# Nanobody variants against a DUF4160 domain-containing protein

The nanobody covered a surface of a Bacteroidota DUF4160 domain-containing protein made up of a hydrophobic N-terminal strand, its flanking loop residues, and a helical stretch bearing both nonpolar and charged side chains.

Target sequence: MPTLFIIFGLRFYFYADEHLPIHIHIENGDGRAKINIDPIKTVYNKGIKPQDIKKAIRIIETYQDEIIEKWNEFHGE

Starting nanobody: EVQLVESGGGLVKPGGSLRLSCAASGFTFSILIRFWFRQAPGKEREFVSAILRNGITFYADSVKGRFTISRDNAKNSLYLQMNSLRAEDTAVYYCVTMVRSERGFENYWGQGTLVTVSS

Modelled complex:
């Protein structure tokens, strides 16, 4: 499962066997979450603190195009 | 080749101020996030501040209200204004830049500049 980046102790990564809609996984020592990218929406959060989810959303908002591009590179053309 | 060169470190009294600079050169890829990290003697590197491409900023709780990150995109320069300095701010401060490359997201680190806060 390739890591896109780690920031604020949060690991942003894709699963190898991914399905639509486009999404990203996030984890830290407290837990893990899954967030859809277009539109940006938390699918589930298992233990990540609210302030850390808010930081993750700000990062995803800012770099949405780069994340979608990496999704397409990882899962296809 | 990407180069990051920090400057502006030095010795300062508690309560004083210092402004760090980071000159960046050699970029062939898009800059995504710029950071300041620091490492005190005998401790792990810790996050200080970040500025996103759209100008949104983040700060460690320990420096909020005292430190200000800024940048000058025309000069590829990053700054950290440090006010109300305390002994616990003593550390080597590192400029870090995350870029988008063909291989993914990559972080580049400067060599660091020493800040000593002492009476």
């Amino acid at each position: 499962m390739p890591t896109l980046f780690i920031i604020f102790g949060l690991r942003f990564y894709f699963y190898a066997d991914e399905h639509l809609p486009i999404h990203i996984h996030i984890e830290n020592g407290d837990g893990r979450a899954k967030i859809n990218i277009d539109p940006i929406k938390t699918v589930y959060n298992k233990g990540i603190k609210p302030q850390d989810i808010k930081k993750a959303i700000r990062i995803i908002e800012t770099y949405q195009d780069e994340i979608i591009e990496k999704w397409n590179e990882f899962h296809g053309e | 080749e990407v180069q990051l060169v920090e400057s502006g470190g030095g010795l300062v009294k508690p309560g004083g101020s210092l402004r760090l600079s980071c000159a960046a050169s050699g970029f062939t890829f898009s800059i995504l996030i710029r950071f300041w990290f620091r490492q005190a003697p005998g401790k792990e590197r810790e996050f200080v501040s970040a500025i996103l491409r759209n100008g949104i900023t983040f700060y460690a709780d320990s420096v909020k209200g005292r430190f200000t990150i800024s940048r000058d995109n025309a000069k590829n320069s990053l700054y950290l204004q440090m006010n109300s300095l305390r002994a616990e701010d003593t550390a080597v401060y590192y400029c870090v830049t995350m870029v988008r490359s063909e291989r993914g997201f990559e972080n580049y680190w400067g060599q660091g500049t020493l800040v000593t806060v002492s009476s």

Residues were numbered sequentially along each chain, not by an antibody scheme. All structures were computed, and every effect on binding was judged from a model's assessment of the interface rather than measured. Each variant was built on and compared with the incumbent, the best design up to that point.

## CDR3 and CDR1 against the strand and helix

G104L, in CDR3, was predicted to leave binding about unchanged. Gly104 had only grazed target Lys70, and the leucine made similarly marginal contact with target Pro2, Thr3, Leu4 and Lys70. The backbone of binder residues 101 to 103 gained hydrogen bonds to Lys70, but these brought no evident advantage, and glycine was kept.

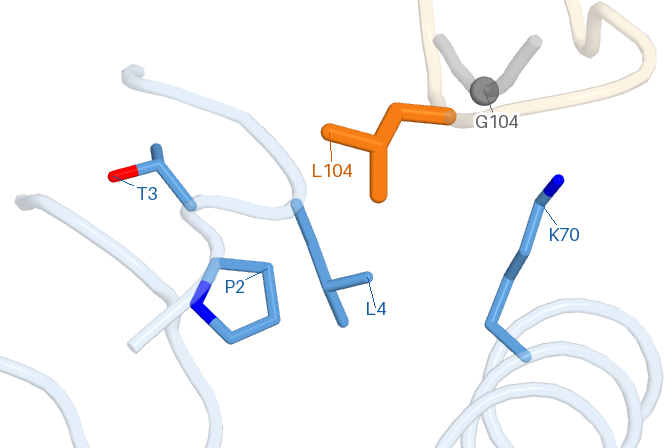
G104L beside target Pro2, Thr3, Leu4 and Lys70, with the old side chain in gray, the new one in orange and target residues in blue. The close-ups each come from a single predicted structure, whose polar contacts are dashed; the description keeps to bonds found in a majority of the models.

The CDR1 substitution L32Y was expected to reduce affinity sharply. Leu32 had rested against target Tyr63 and hydrogen-bonded to it through the backbone. The tyrosine could not be placed reliably, so crowding by its larger ring remained a conjecture.

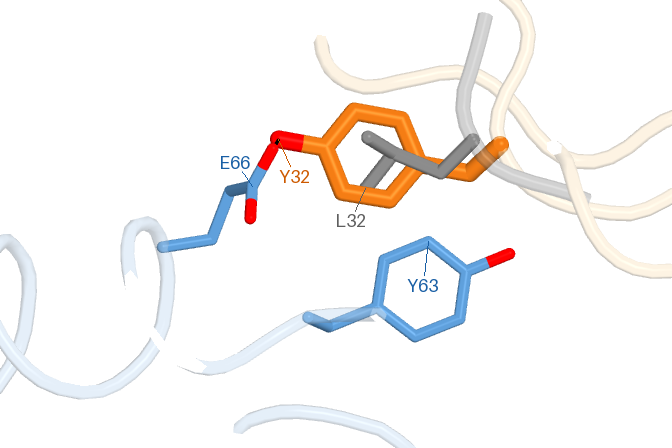
L32Y with target Tyr63 and Glu66.

M98L, in CDR3, was predicted to impair binding. Met98 had lain against target Phe5, whereas the position of the leucine was uncertain. A flexible, unbranched chain may fit that ring better, although no dependable contacts were available to support the idea.

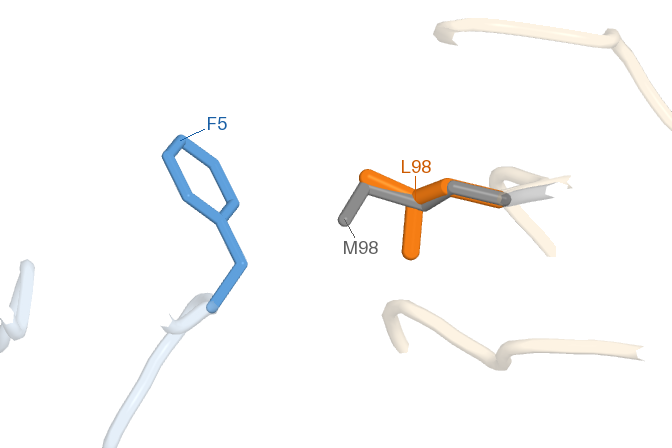
M98L next to target Phe5.

R100N was predicted to improve binding, and this variant became the incumbent. Arg100 had formed salt bridges with target Glu69 and Glu73. The asparagine instead hydrogen-bonded to Glu69 and Lys70, and the backbone of binder Ser101 also bonded to that lysine. An amide can both donate and accept hydrogen bonds, which probably suited adjacent opposite charges better than a cation did.

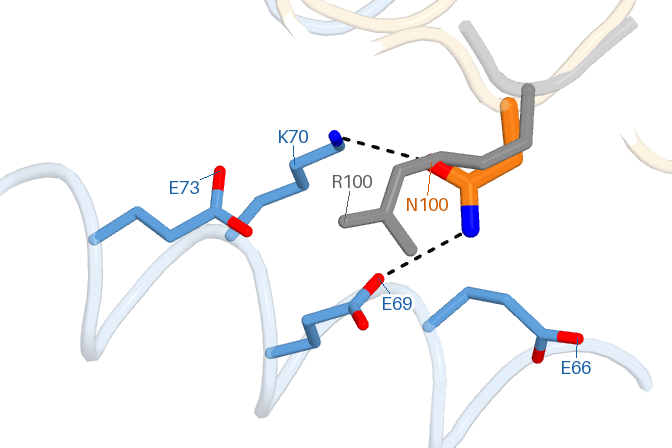
R100N among target Glu66, Glu69, Lys70 and Glu73.

On the Asn100 background, F105N was predicted to be harmful. The phenyl ring had contacted target Leu4, Phe5, Glu66 and Lys70, spanning strand and helix. Asparagine offered only a hydrogen bond to the Leu4 backbone, apparently a poor exchange for that packing, and binder Asn100 lost its bond to target Glu69.

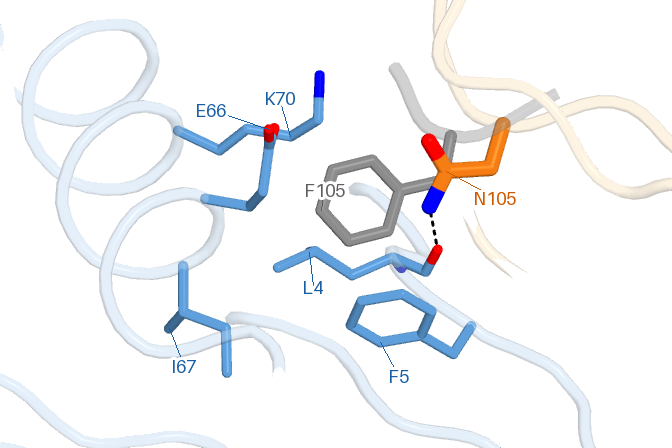
F105N with target Leu4, Phe5, Glu66, Ile67 and Lys70.

## CDR2 and CDR1 around target Tyr63 and Ile7

The CDR2 substitution R53Y was predicted to be harmless but offered no gain, so arginine stayed. Tyrosine lay against target Thr62 and Tyr63 and preserved the backbone hydrogen bond to Tyr63, while giving up arginine's salt bridge to Glu66 and its bond to the Thr62 backbone. Elsewhere, binder Phe58 reached target Ile59, binder Ile33 left target Ile7, and binder Asn54 lost its bond to Thr62. The new packing may have offset the losses.

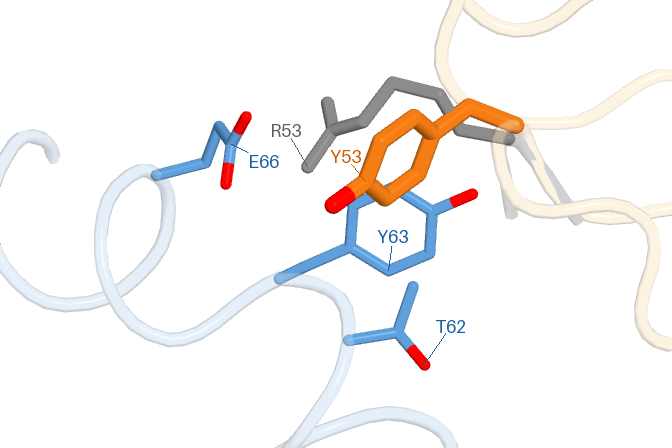
R53Y alongside target Thr62, Tyr63 and Glu66.

F35M, in CDR1, was expected to enhance affinity and was carried forward. Both side chains contacted target Ile7, but with methionine present, binder Phe105 also reached target Ile67. The more pliable residue may have let the neighbouring hydrophobic surfaces settle closer together.

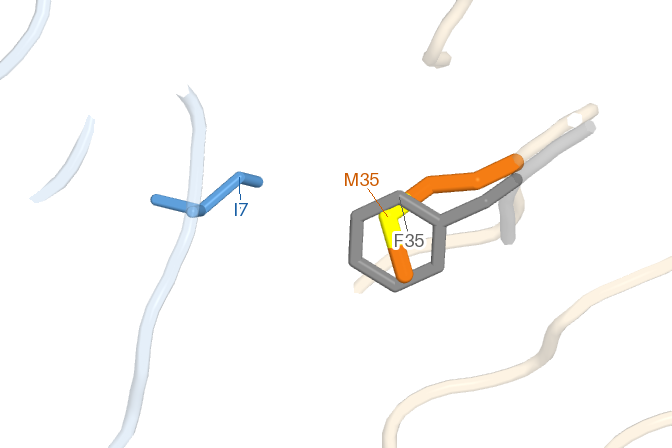
F35M next to target Ile7.

## CDR3 between target Leu4 and Lys70

With Met35 and Asn100 in place, F105I was predicted to impair binding severely. Isoleucine retained the strand contacts with target Leu4 and Phe5 but lost the helical ones with Glu66, Ile67 and Lys70. Binder Ser101 also lost its bond to Lys70, although binder Ala50 gained contact with target Phe8. Hydrophobicity without the ring's reach seemed insufficient.

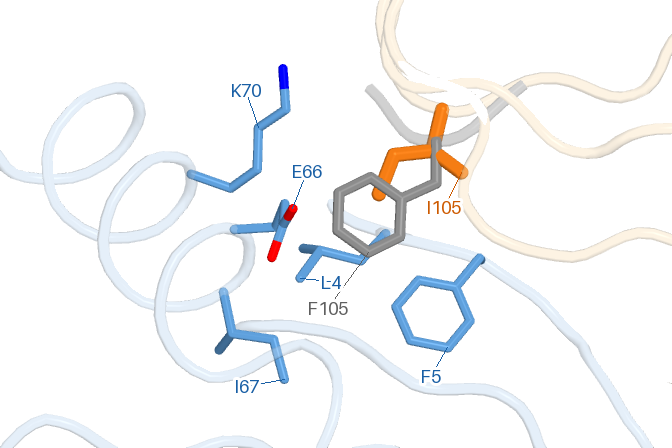
F105I among target Leu4, Phe5, Glu66, Ile67 and Lys70.

E102P was expected to have little effect on affinity and was not adopted. Glutamate and proline alike only skimmed target Lys70 and Glu73, suggesting that this side chain contributed little to the interface.

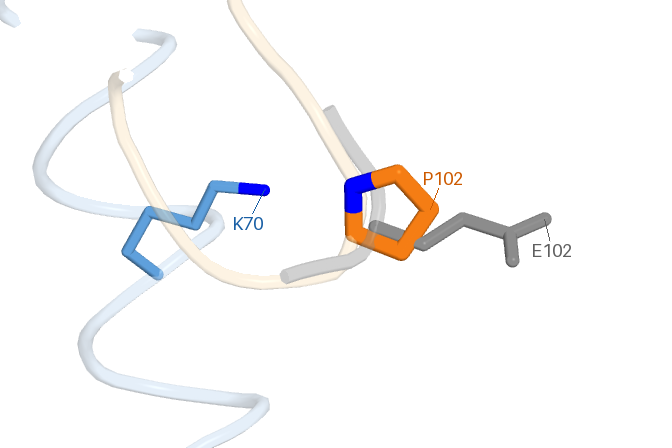
E102P near target Lys70.

G104L, now made alongside Met35 and Asn100, was predicted to be helpful and gave the new incumbent. Where glycine had scarcely met target Leu4 and Lys70, leucine settled against Leu4. Binder Asn100 gained packing with target Glu66, and the backbone of binder Glu102 bonded to Lys70. Because the same substitution had been neutral in the starting design, its benefit appeared to depend on one or both of the intervening changes.

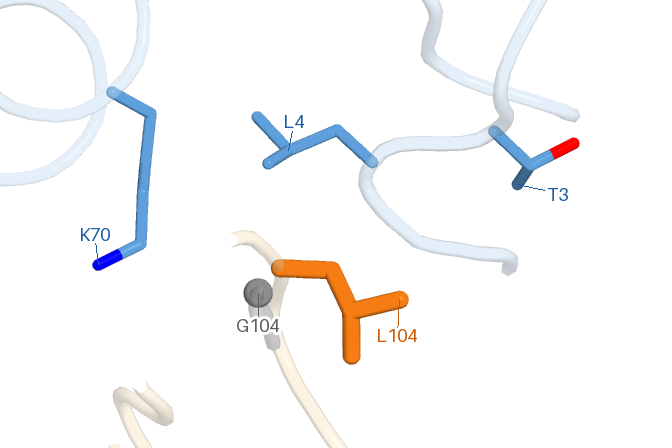
G104L with target Thr3, Leu4 and Lys70.

For F105Y, a large reduction in affinity was expected. Tyrosine still contacted target Leu4, Phe5 and Lys70, but lacked phenylalanine's packing with Glu66 and Ile67 and the main-chain hydrogen bond to Leu4 present in the incumbent. Binder Asn100 disengaged from target Glu66 and Glu69, and binder Glu102 lost its bond to Lys70. The added hydroxyl may have been hard to accommodate, shifting the loop.

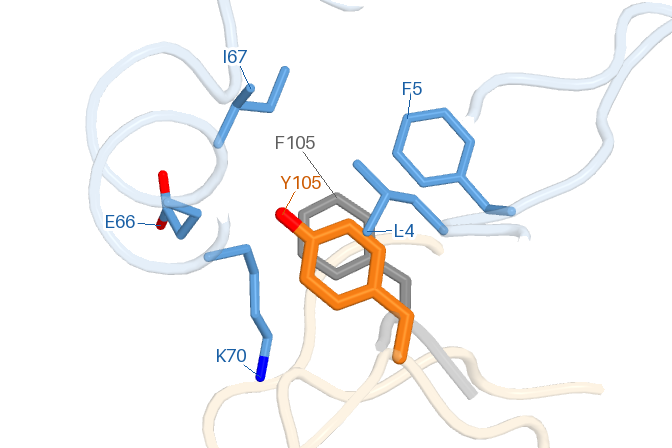
F105Y beside target Leu4, Phe5, Glu66, Ile67 and Lys70.

N100T was predicted to be very harmful. Asparagine had leaned on target Glu66 and hydrogen-bonded to Glu69 and Lys70, whereas threonine merely brushed Lys70. Binder Glu102 lost its bond to that lysine, and binder Phe105 its contact with target Ile67. Although polar, threonine was probably too short to bridge the charged pair.

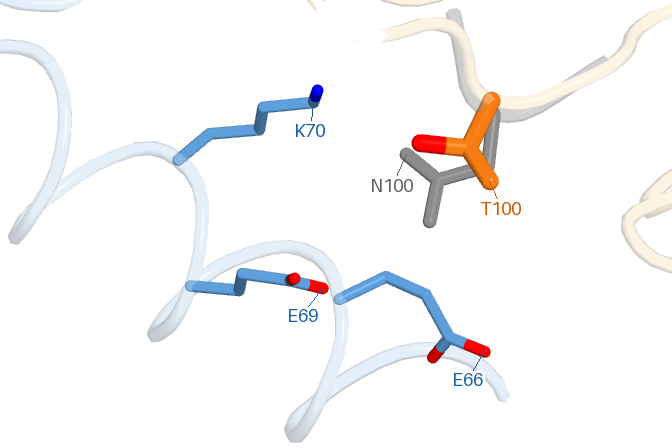
N100T with target Glu66, Glu69 and Lys70.

N100Y was predicted to impair binding greatly. Tyrosine lay across target Glu66, Glu69 and Lys70 and kept the hydrogen bond to Glu69, but not the one to Lys70. Backbone bonding to Lys70 passed from binder Ser101 and Glu102 to Arg103, and binder Leu32 parted from Glu66. New packing of binder Arg103 on target Glu73 and binder Ala50 on target Phe8 did not compensate. Of the residues tried here, only asparagine bonded to both Glu69 and Lys70, which may explain its advantage.

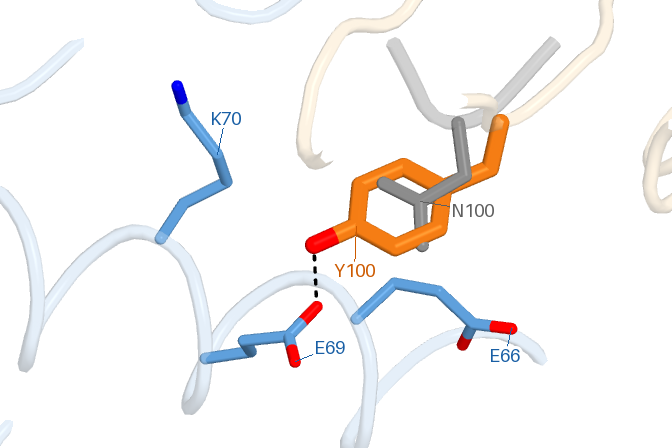
N100Y beside target Glu66, Glu69 and Lys70.

Repeated on the Leu104 incumbent, F105N was expected to reduce affinity markedly. Asparagine touched target Leu4 and bonded to its backbone, but the ring's contacts with Phe5, Glu66, Ile67 and Lys70 disappeared. Binder Leu104 also came away from Leu4, perhaps explaining why the penalty was larger than before.

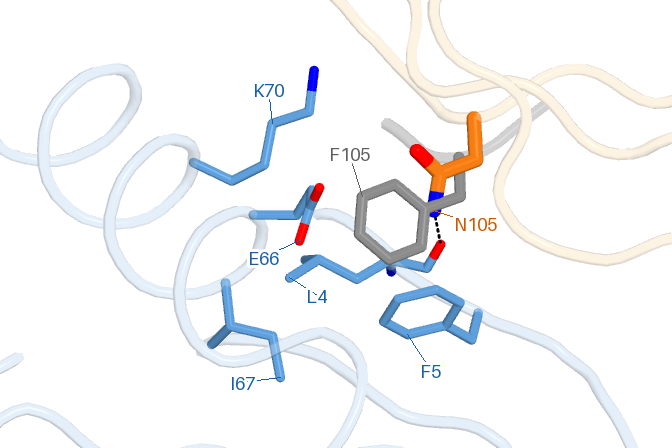
F105N amid target Leu4, Phe5, Glu66, Ile67 and Lys70.

## The binder leucines beside target Tyr63

L52V, in CDR2, was predicted to impair binding. Leucine had contacted target Ile59, Thr62 and Tyr63, and valine, presumably for lack of length, missed Ile59. Binder Phe58 picked up that contact, but binder Met35 left target Ile7 and binder Asn54 lost its hydrogen bond to Thr62.

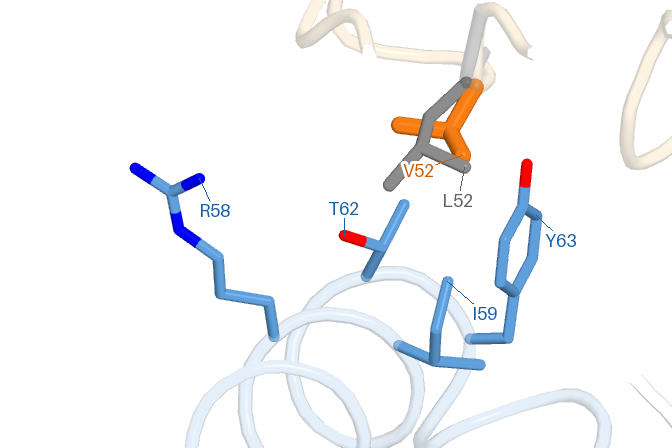
L52V with target Arg58, Ile59, Thr62 and Tyr63.

In CDR1, L32I was predicted to be strongly harmful. Like leucine, isoleucine rested on target Tyr63 and Glu66, but the backbone hydrogen bond to Tyr63 was gone. Binder Phe58 also lost target Arg58, and binder Asn100 lost target Glu66 and Glu69. Branching nearer the backbone may have displaced the loop at a site that seemed sensitive to side-chain shape.

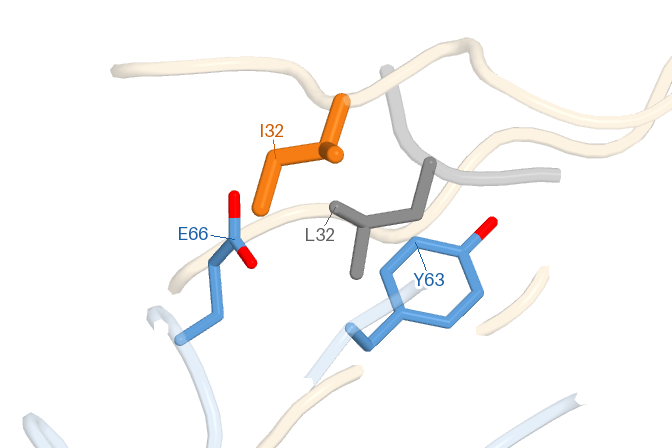
L32I next to target Tyr63 and Glu66.

## The interface as a whole

The best design combined F35M, R100N and G104L and was predicted to bind far better than the starting nanobody. Its interface was modelled with confidence.

Final sequence: EVQLVESGGGLVKPGGSLRLSCAASGFTFSILIRMWFRQAPGKEREFVSAILRNGITFYADSVKGRFTISRDNAKNSLYLQMNSLRAEDTAVYYCVTMVNSERLFENYWGQGTLVTVSS

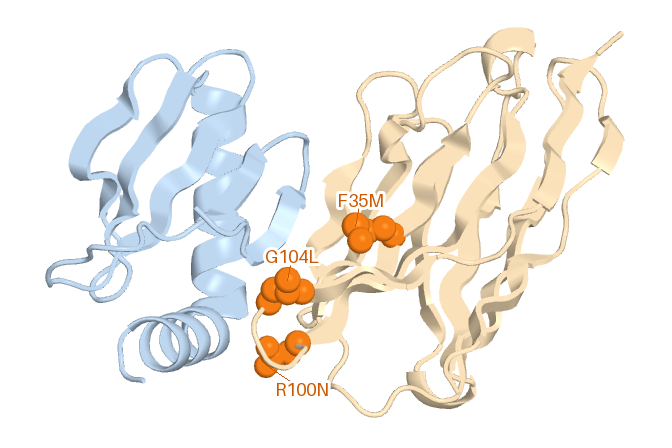
The final complex, with the target in pale blue, the binder in pale orange and the side chains of Met35, Asn100 and Leu104 as orange spheres.

Along the target's strand, the predictions favored nonpolar binder side chains: flexible Met35 on Ile7, Met98 on Phe5 and, once Met35 and Asn100 were present, Leu104 on Leu4. They favored an unsubstituted phenyl ring at binder position 105 to span strand and helix, and leucines at 32 and 52 around target Tyr63. At target Glu69 and Lys70, they preferred the neutral amide of binder Asn100, supported by CDR3 backbone hydrogen bonds to the lysine.

Binder positions 53 and 102 each tolerated the one replacement tried. The predictions argued against β-branched residues at 32, 52, 100 and 105, tyrosine at 32, 100 and 105, asparagine at 105 and leucine at 98, even where the exchange looked chemically conservative.